Engineer: The target is a DUF2147 domain-containing protein from Acetobacteraceae: MTRRAAAGLLLALAAAPAAAQTEFAGTWRGAYVCAQGNTAVALTIEPRKDGSVSALFHFEAAPDNPDVPMGCFEMQGRAGDTSGAIALRPVRWLRRPANYVMVGLDGAISADGGRIQGVVRGPGCTAFRVERSAGPPGGEACRAGAPLLSLR

The starting design is a 92-residue minibinder: QEDESSFDFSGLDPELLSRMYDQINKKVKSVIASGGKSKEAETTLFVSHMVLERIKKALDNPSPESLARVKQQFKFLFKDEPEYKEEFKKLQ

Where do they meet?

Analyst: Mostly on target loops. On the binder's second helix, F46 and M50 lie against target A35, Q36 and Y100, with F46 also reaching V101 and P123. Binder R54 and K57 meet target N65 and D67, while the third helix contacts A35, P123 and G124. All structures and binding effects here are computed predictions, not laboratory measurements.

Engineer: What do F46D and M50H together do to complex formation?

Analyst: It is predicted to be strongly disfavoured. The variant has no reliable placement on the target. Both substitutions make the residues covering target A35 and Y100 more polar, and burying aspartate's charge is probably costly.

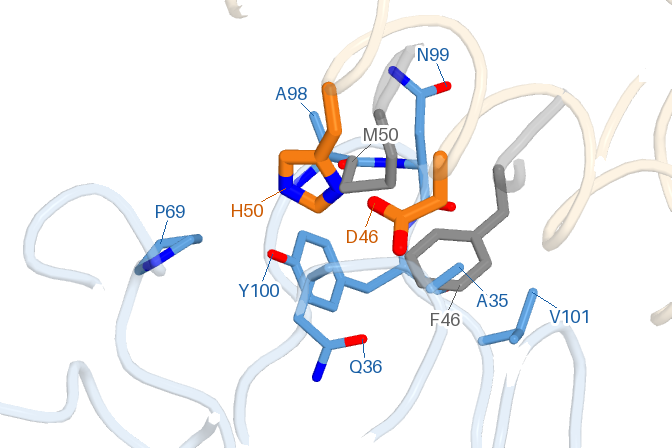
F46D and M50H overlaid on the earlier pose near A35, Q36 and Y100, with old side chains gray, new ones orange and target residues blue. Each close-up shows one of several predicted models, with close polar atoms joined by dashes; a bond that most other predictions lack is treated as absent in the text.

Engineer: Do K57R and Q73E give better affinity than the baseline, still our starting design?

Analyst: No, predicted affinity is far poorer. Binder K57 forms a salt bridge with target D67, and Q73 hydrogen-bonds to the A35 backbone, but the variant finds no dependable pose. Arginine keeps the charge, whereas glutamate loses glutamine's hydrogen-bond donor, making Q73E the likelier suspect.

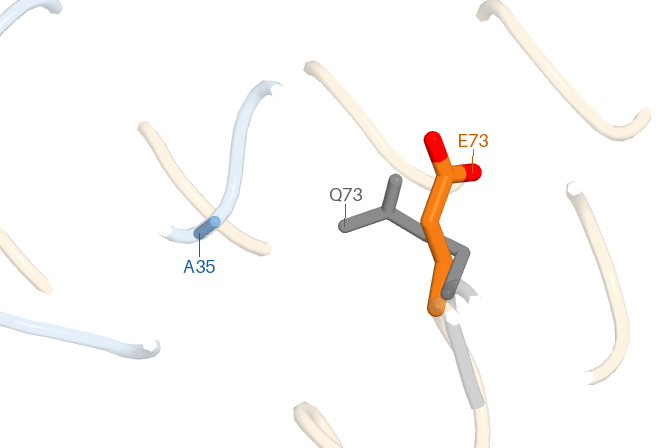
Q73E overlaid on the earlier pose beside target A35.

Engineer: With F46Y and E53K, is binding stronger or weaker?

Analyst: Stronger, by prediction, so this becomes the baseline. Tyrosine keeps a ring against target A35, Y100, V101 and P123, reaches N99, and adds hydrogen bonds to Q36 and the backbone of A35 and Q36. K53 grazes target D67, where E53 had no stable contact, while binder F76 leaves A35. The new hydroxyl plausibly helps, though the charge reversal may too.

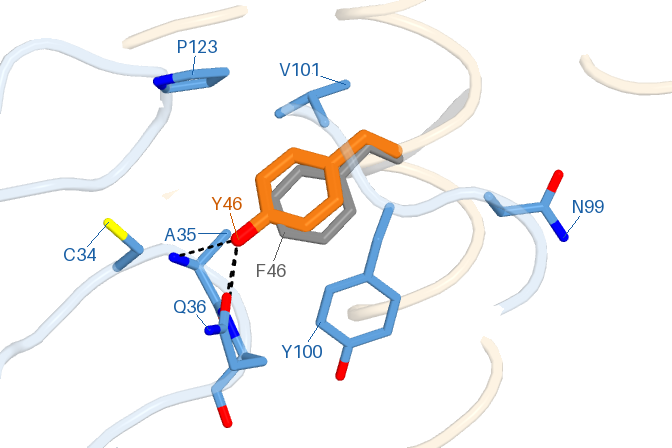
F46Y among target A35, Q36, Y100, V101 and P123.

Engineer: Do R54K and K57L impair binding?

Analyst: No, they improve predicted binding, and both carry forward. The salt bridge to target D67 passes from binder position 57 to K54, which keeps the hydrogen bond to N65, while L57 rests against D67. Binder F76 gains target V33 and D80 shifts its packing from P123 to G124, although positions 46 and 54 lose their bonds to the Q36 backbone. Lysine seems well placed to serve both N65 and D67.

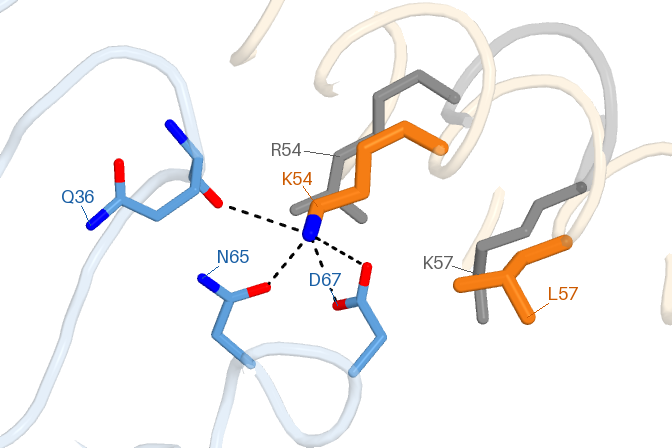
R54K and K57L with target Q36, N65 and D67.

Engineer: How does complex formation fare with Y46S and K54A?

Analyst: It is expected to be heavily disfavoured, with no trustworthy docking. Serine has a hydroxyl but cannot span target A35 to P123 as the ring does, and alanine cannot bond to N65 or D67. Either loss could be responsible.

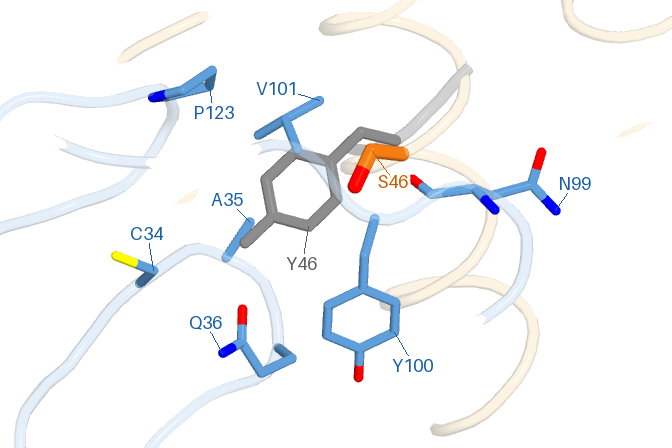
Y46S overlaid on the earlier pose near target A35, Y100 and P123.

Engineer: Is affinity better with E42K and M50H?

Analyst: No, computed affinity is much poorer. Binder E42 pairs with target R96 and touches V101; lysine does neither and may repel the arginine. H50 keeps methionine's contacts and adds a hydrogen bond to the N99 backbone. However, binder Y46 trades its bonds to A35 and Q36 for the V101 backbone, and K53 loses its bond to the D67 backbone. New hydrogen bonds can come at the expense of existing ones.

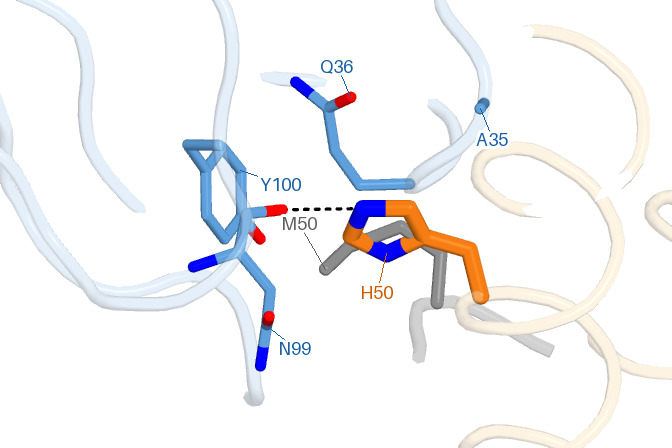
M50H beside target A35, Q36, N99 and Y100.

Engineer: Stronger or weaker with T43N and Y46L?

Analyst: Far weaker in the prediction, and the binder's position becomes uncertain. T43 touches target P123, while Y46 both packs and hydrogen-bonds. Leucine is hydrophobic but lacks the flat ring and hydroxyl, which may explain the drop.

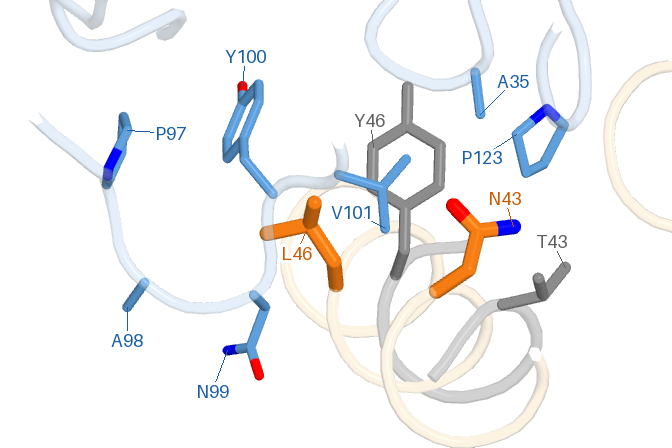
Y46L and T43N overlaid on the earlier pose near target A35, V101 and P123.

Engineer: Is binding impaired by K53M and Q73H?

Analyst: Yes, predicted binding is severely impaired, and no convincing complex emerges. Methionine cannot reproduce K53's hydrogen bond to the target D67 backbone. Histidine can donate a hydrogen bond, but perhaps not with the geometry Q73 offers the A35 backbone.

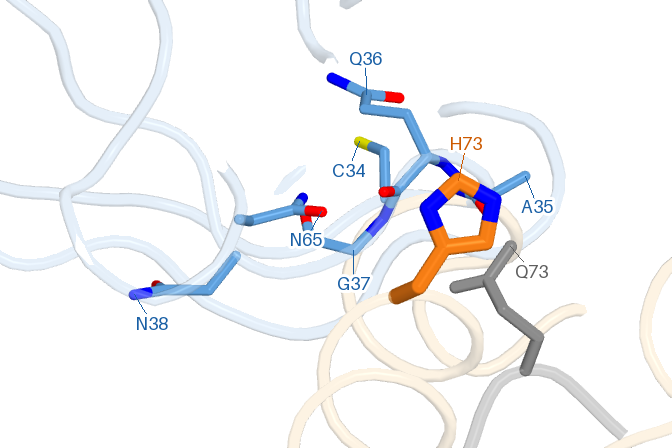
Q73H overlaid on the earlier pose near target A35, Q36 and N65.

Engineer: What is the outlook for the complex with Y46L and M50T?

Analyst: Its formation is predicted to be sharply disfavoured, without a well-defined pose. Leucine again gives up tyrosine's bonds to target A35 and Q36. Threonine is short and branched, so it probably cannot cover A35, Q36 and Y100 as methionine does.

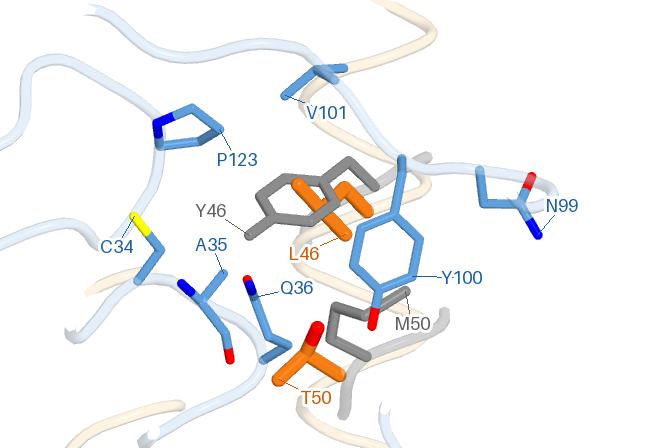
Y46L and M50T near target A35, Q36 and Y100.

Engineer: Do Y46D and V47I beat the baseline's affinity?

Analyst: No, modelled affinity is far lower, and the docking is unreliable. V47 only brushes target A35 and P123, and isoleucine is a modest enlargement. Putting a small, charged aspartate where the ring meets V101 and P123 looks much more disruptive.

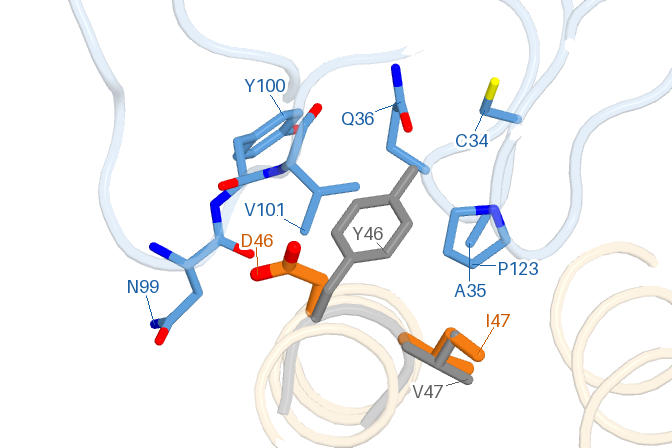
Y46D and V47I overlaid on the earlier pose near target A35, V101 and P123.

Engineer: Which word fits T43N with V47I, stronger or weaker?

Analyst: Stronger, as predicted, making this the baseline. N43 retains threonine's contact with target P123, and I47 now sits against that proline, so its extra carbon may fill a gap. Their separate contributions are unknown. Each appeared earlier alongside a Y46 substitution, which points to tyrosine's loss as the trouble in those variants.

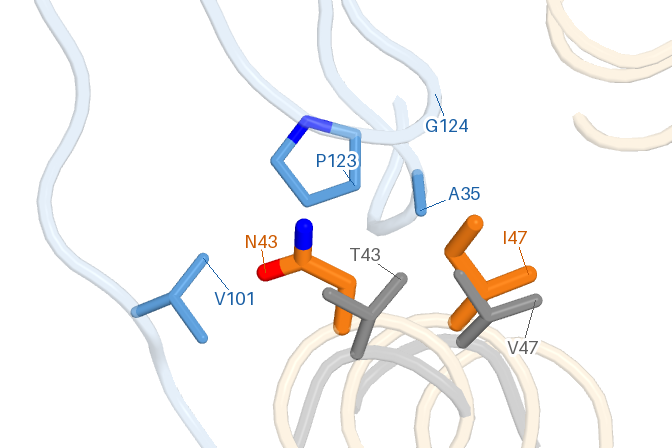
V47I and T43N with target A35, V101, P123 and G124.

Engineer: Do H49Y and L77N harm binding?

Analyst: Yes, greatly, according to the prediction, which cannot place the binder with confidence. H49 lies against target N99, where tyrosine may be too large. L77 has no lasting target contact, so any effect there might involve the binder's own fold.

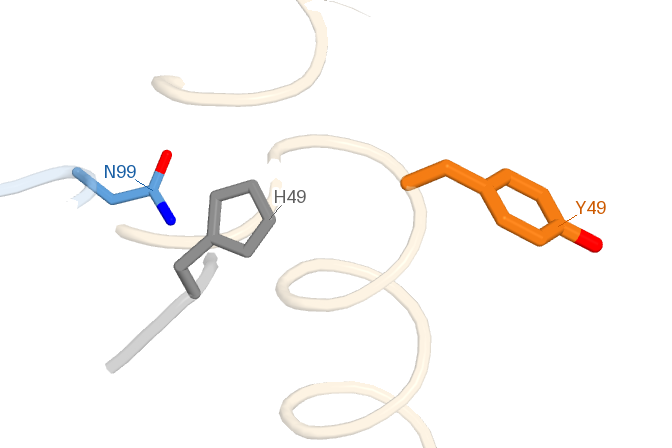
H49Y overlaid on the earlier pose beside target N99.

Engineer: What happens to complex formation with E42K and R69G?

Analyst: It is computed to be strongly disfavoured, with no settled pose. Lysine again cannot keep E42's salt bridge to target R96. Glycine removes the side chain that touches target P66 and may also loosen the binder's third helix.

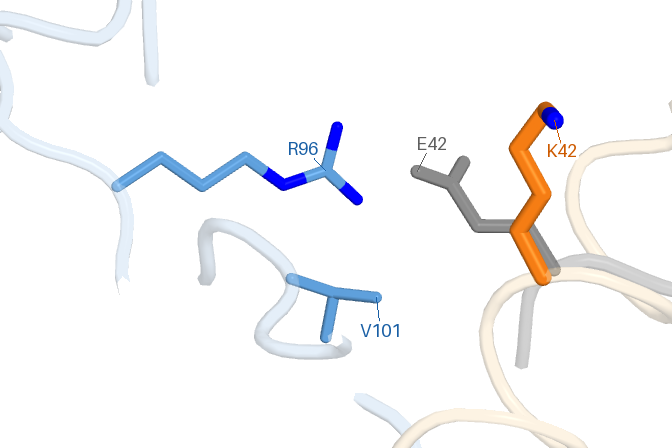
E42K overlaid on the earlier pose near target R96 and V101.

Engineer: Would L77N and E87K raise affinity?

Analyst: No, expected affinity falls steeply, and the binding mode is unresolved. Neither original residue holds a stable target contact, so the contacts do not explain this. Both L77N variants fare badly, hinting that leucine supports the fold.

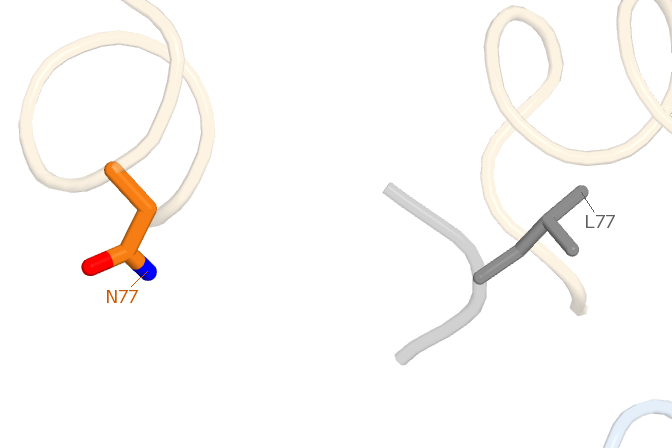
L77N overlaid on the earlier pose, with no target residue close enough to draw.

Engineer: Do H49Y and K53I make binding stronger or weaker?

Analyst: Much weaker by prediction, with no credible placement. Tyrosine again enlarges the residue beside target N99, and isoleucine cannot supply K53's hydrogen bond to the D67 backbone. Neither substitution appears alone, so the blame stays unassigned.

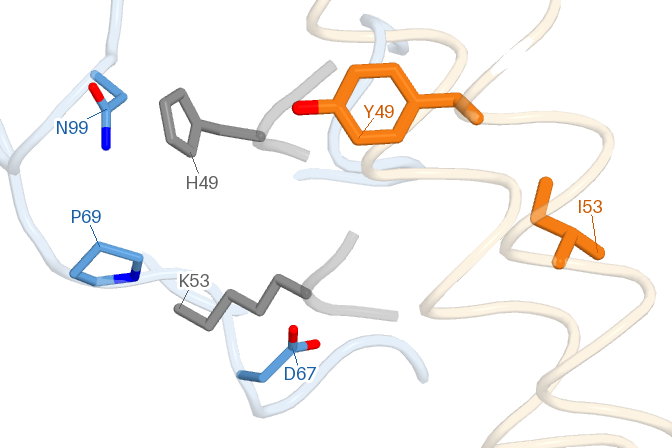
K53I and H49Y overlaid on the earlier pose near target D67, P69 and N99.

Engineer: Does binding suffer with K53E and K54A?

Analyst: Yes, predicted binding suffers badly, and the pose is uncertain. In this baseline, both lysines engage target D67, and K54 also bonds to N65 and the Q36 backbone. The substitutions remove both positive charges and put an acid near an acid. The starting design docks with E53, though, so glutamate there does not by itself rule out a pose.

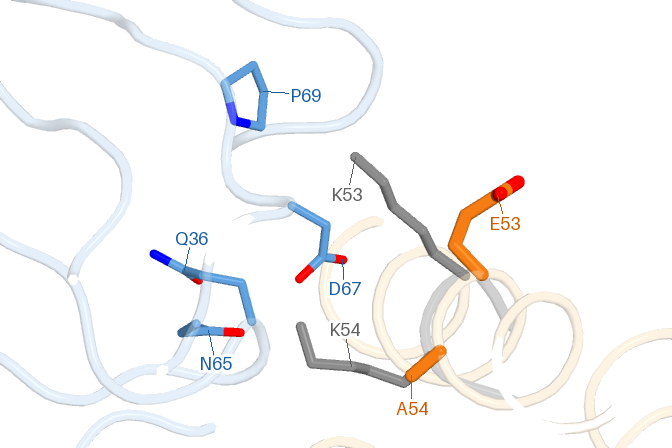
K54A and K53E overlaid on the earlier pose near target Q36, N65 and D67.

Engineer: How do K54R and R69H affect complex formation?

Analyst: It is predicted to be greatly disfavoured. R54 keeps the hydrogen bond to target N65 but loses the Q36 backbone bond and the D67 salt bridge. H69 leaves P66 to touch A35 and bond to its backbone. Binder F76 moves from V33 to G124, and K53 stops packing against D67. A weaker hold on D67 may be the cost, suggesting that charge alone is insufficient at position 54.

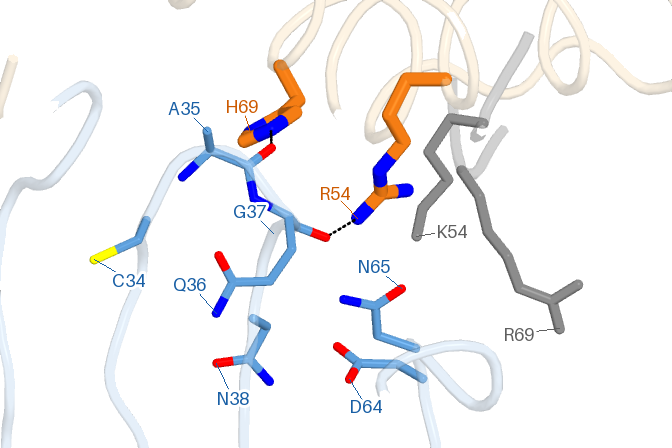
K54R and R69H near target A35, Q36 and N65.

Engineer: Do Y46R and E81Q offer better affinity than the baseline?

Analyst: No, predicted affinity is far poorer. R46 touches target N99, V101 and P123 but loses A35, Q36 and Y100. Binder E42 loses R96 and V101, and I47 loses P123, although K54 gains packing against D67. E81 only skims P123 and G124, and Q81 has no stable contact, so losing the tyrosine is the likelier cause.

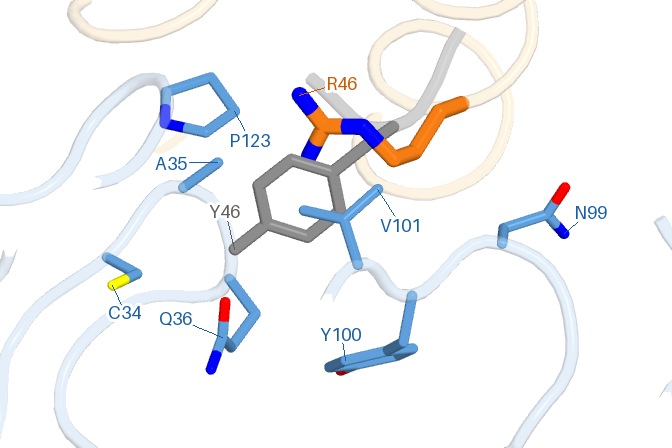
Y46R among target A35, Q36, Y100, V101 and P123.

Engineer: Which design is best overall?

Analyst: The one carrying T43N, F46Y, V47I, E53K, R54K and K57L. It is predicted to bind far better than the start, with a confidently modelled interface. Its sequence is: QEDESSFDFSGLDPELLSRMYDQINKKVKSVIASGGKSKEAENTLYISHMVLKKIKLALDNPSPESLARVKQQFKFLFKDEPEYKEEFKKLQ

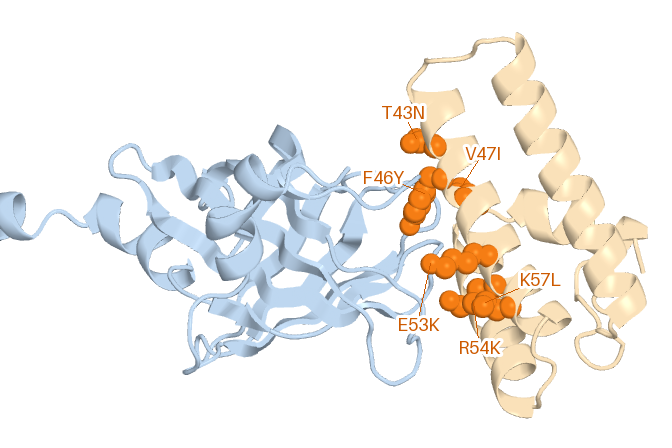
The final complex, with the target pale blue, the binder pale orange and side chains that differ from the start as orange spheres.

Engineer: What does this target want from a binder?

Analyst: The predictions favour tyrosine at binder position 46, covering target A35, Y100, V101 and P123 while hydrogen-bonding to Q36 and the A35 backbone. Around it, they favour flexible, hydrophobic M50 against A35 and Y100, I47 and N43 against P123, and H49 beside N99.

At the edges, they favour complementary charge and bonds to the target's backbone. Binder K53 and K54 engage D67, with L57 alongside, and acidic E42 pairs with R96. From the third helix, Q73 and D80 bond to the backbone of A35 and G124, while R69 meets P66 and F76 meets V33.

They argue against small, aliphatic or charged residues at 46, polar replacements at 50, a positive charge at 42, and removing the lysines or Q73. L77 also looks worth keeping despite having no stable target contact. Because the substitutions come in pairs, each of these preferences remains an inference.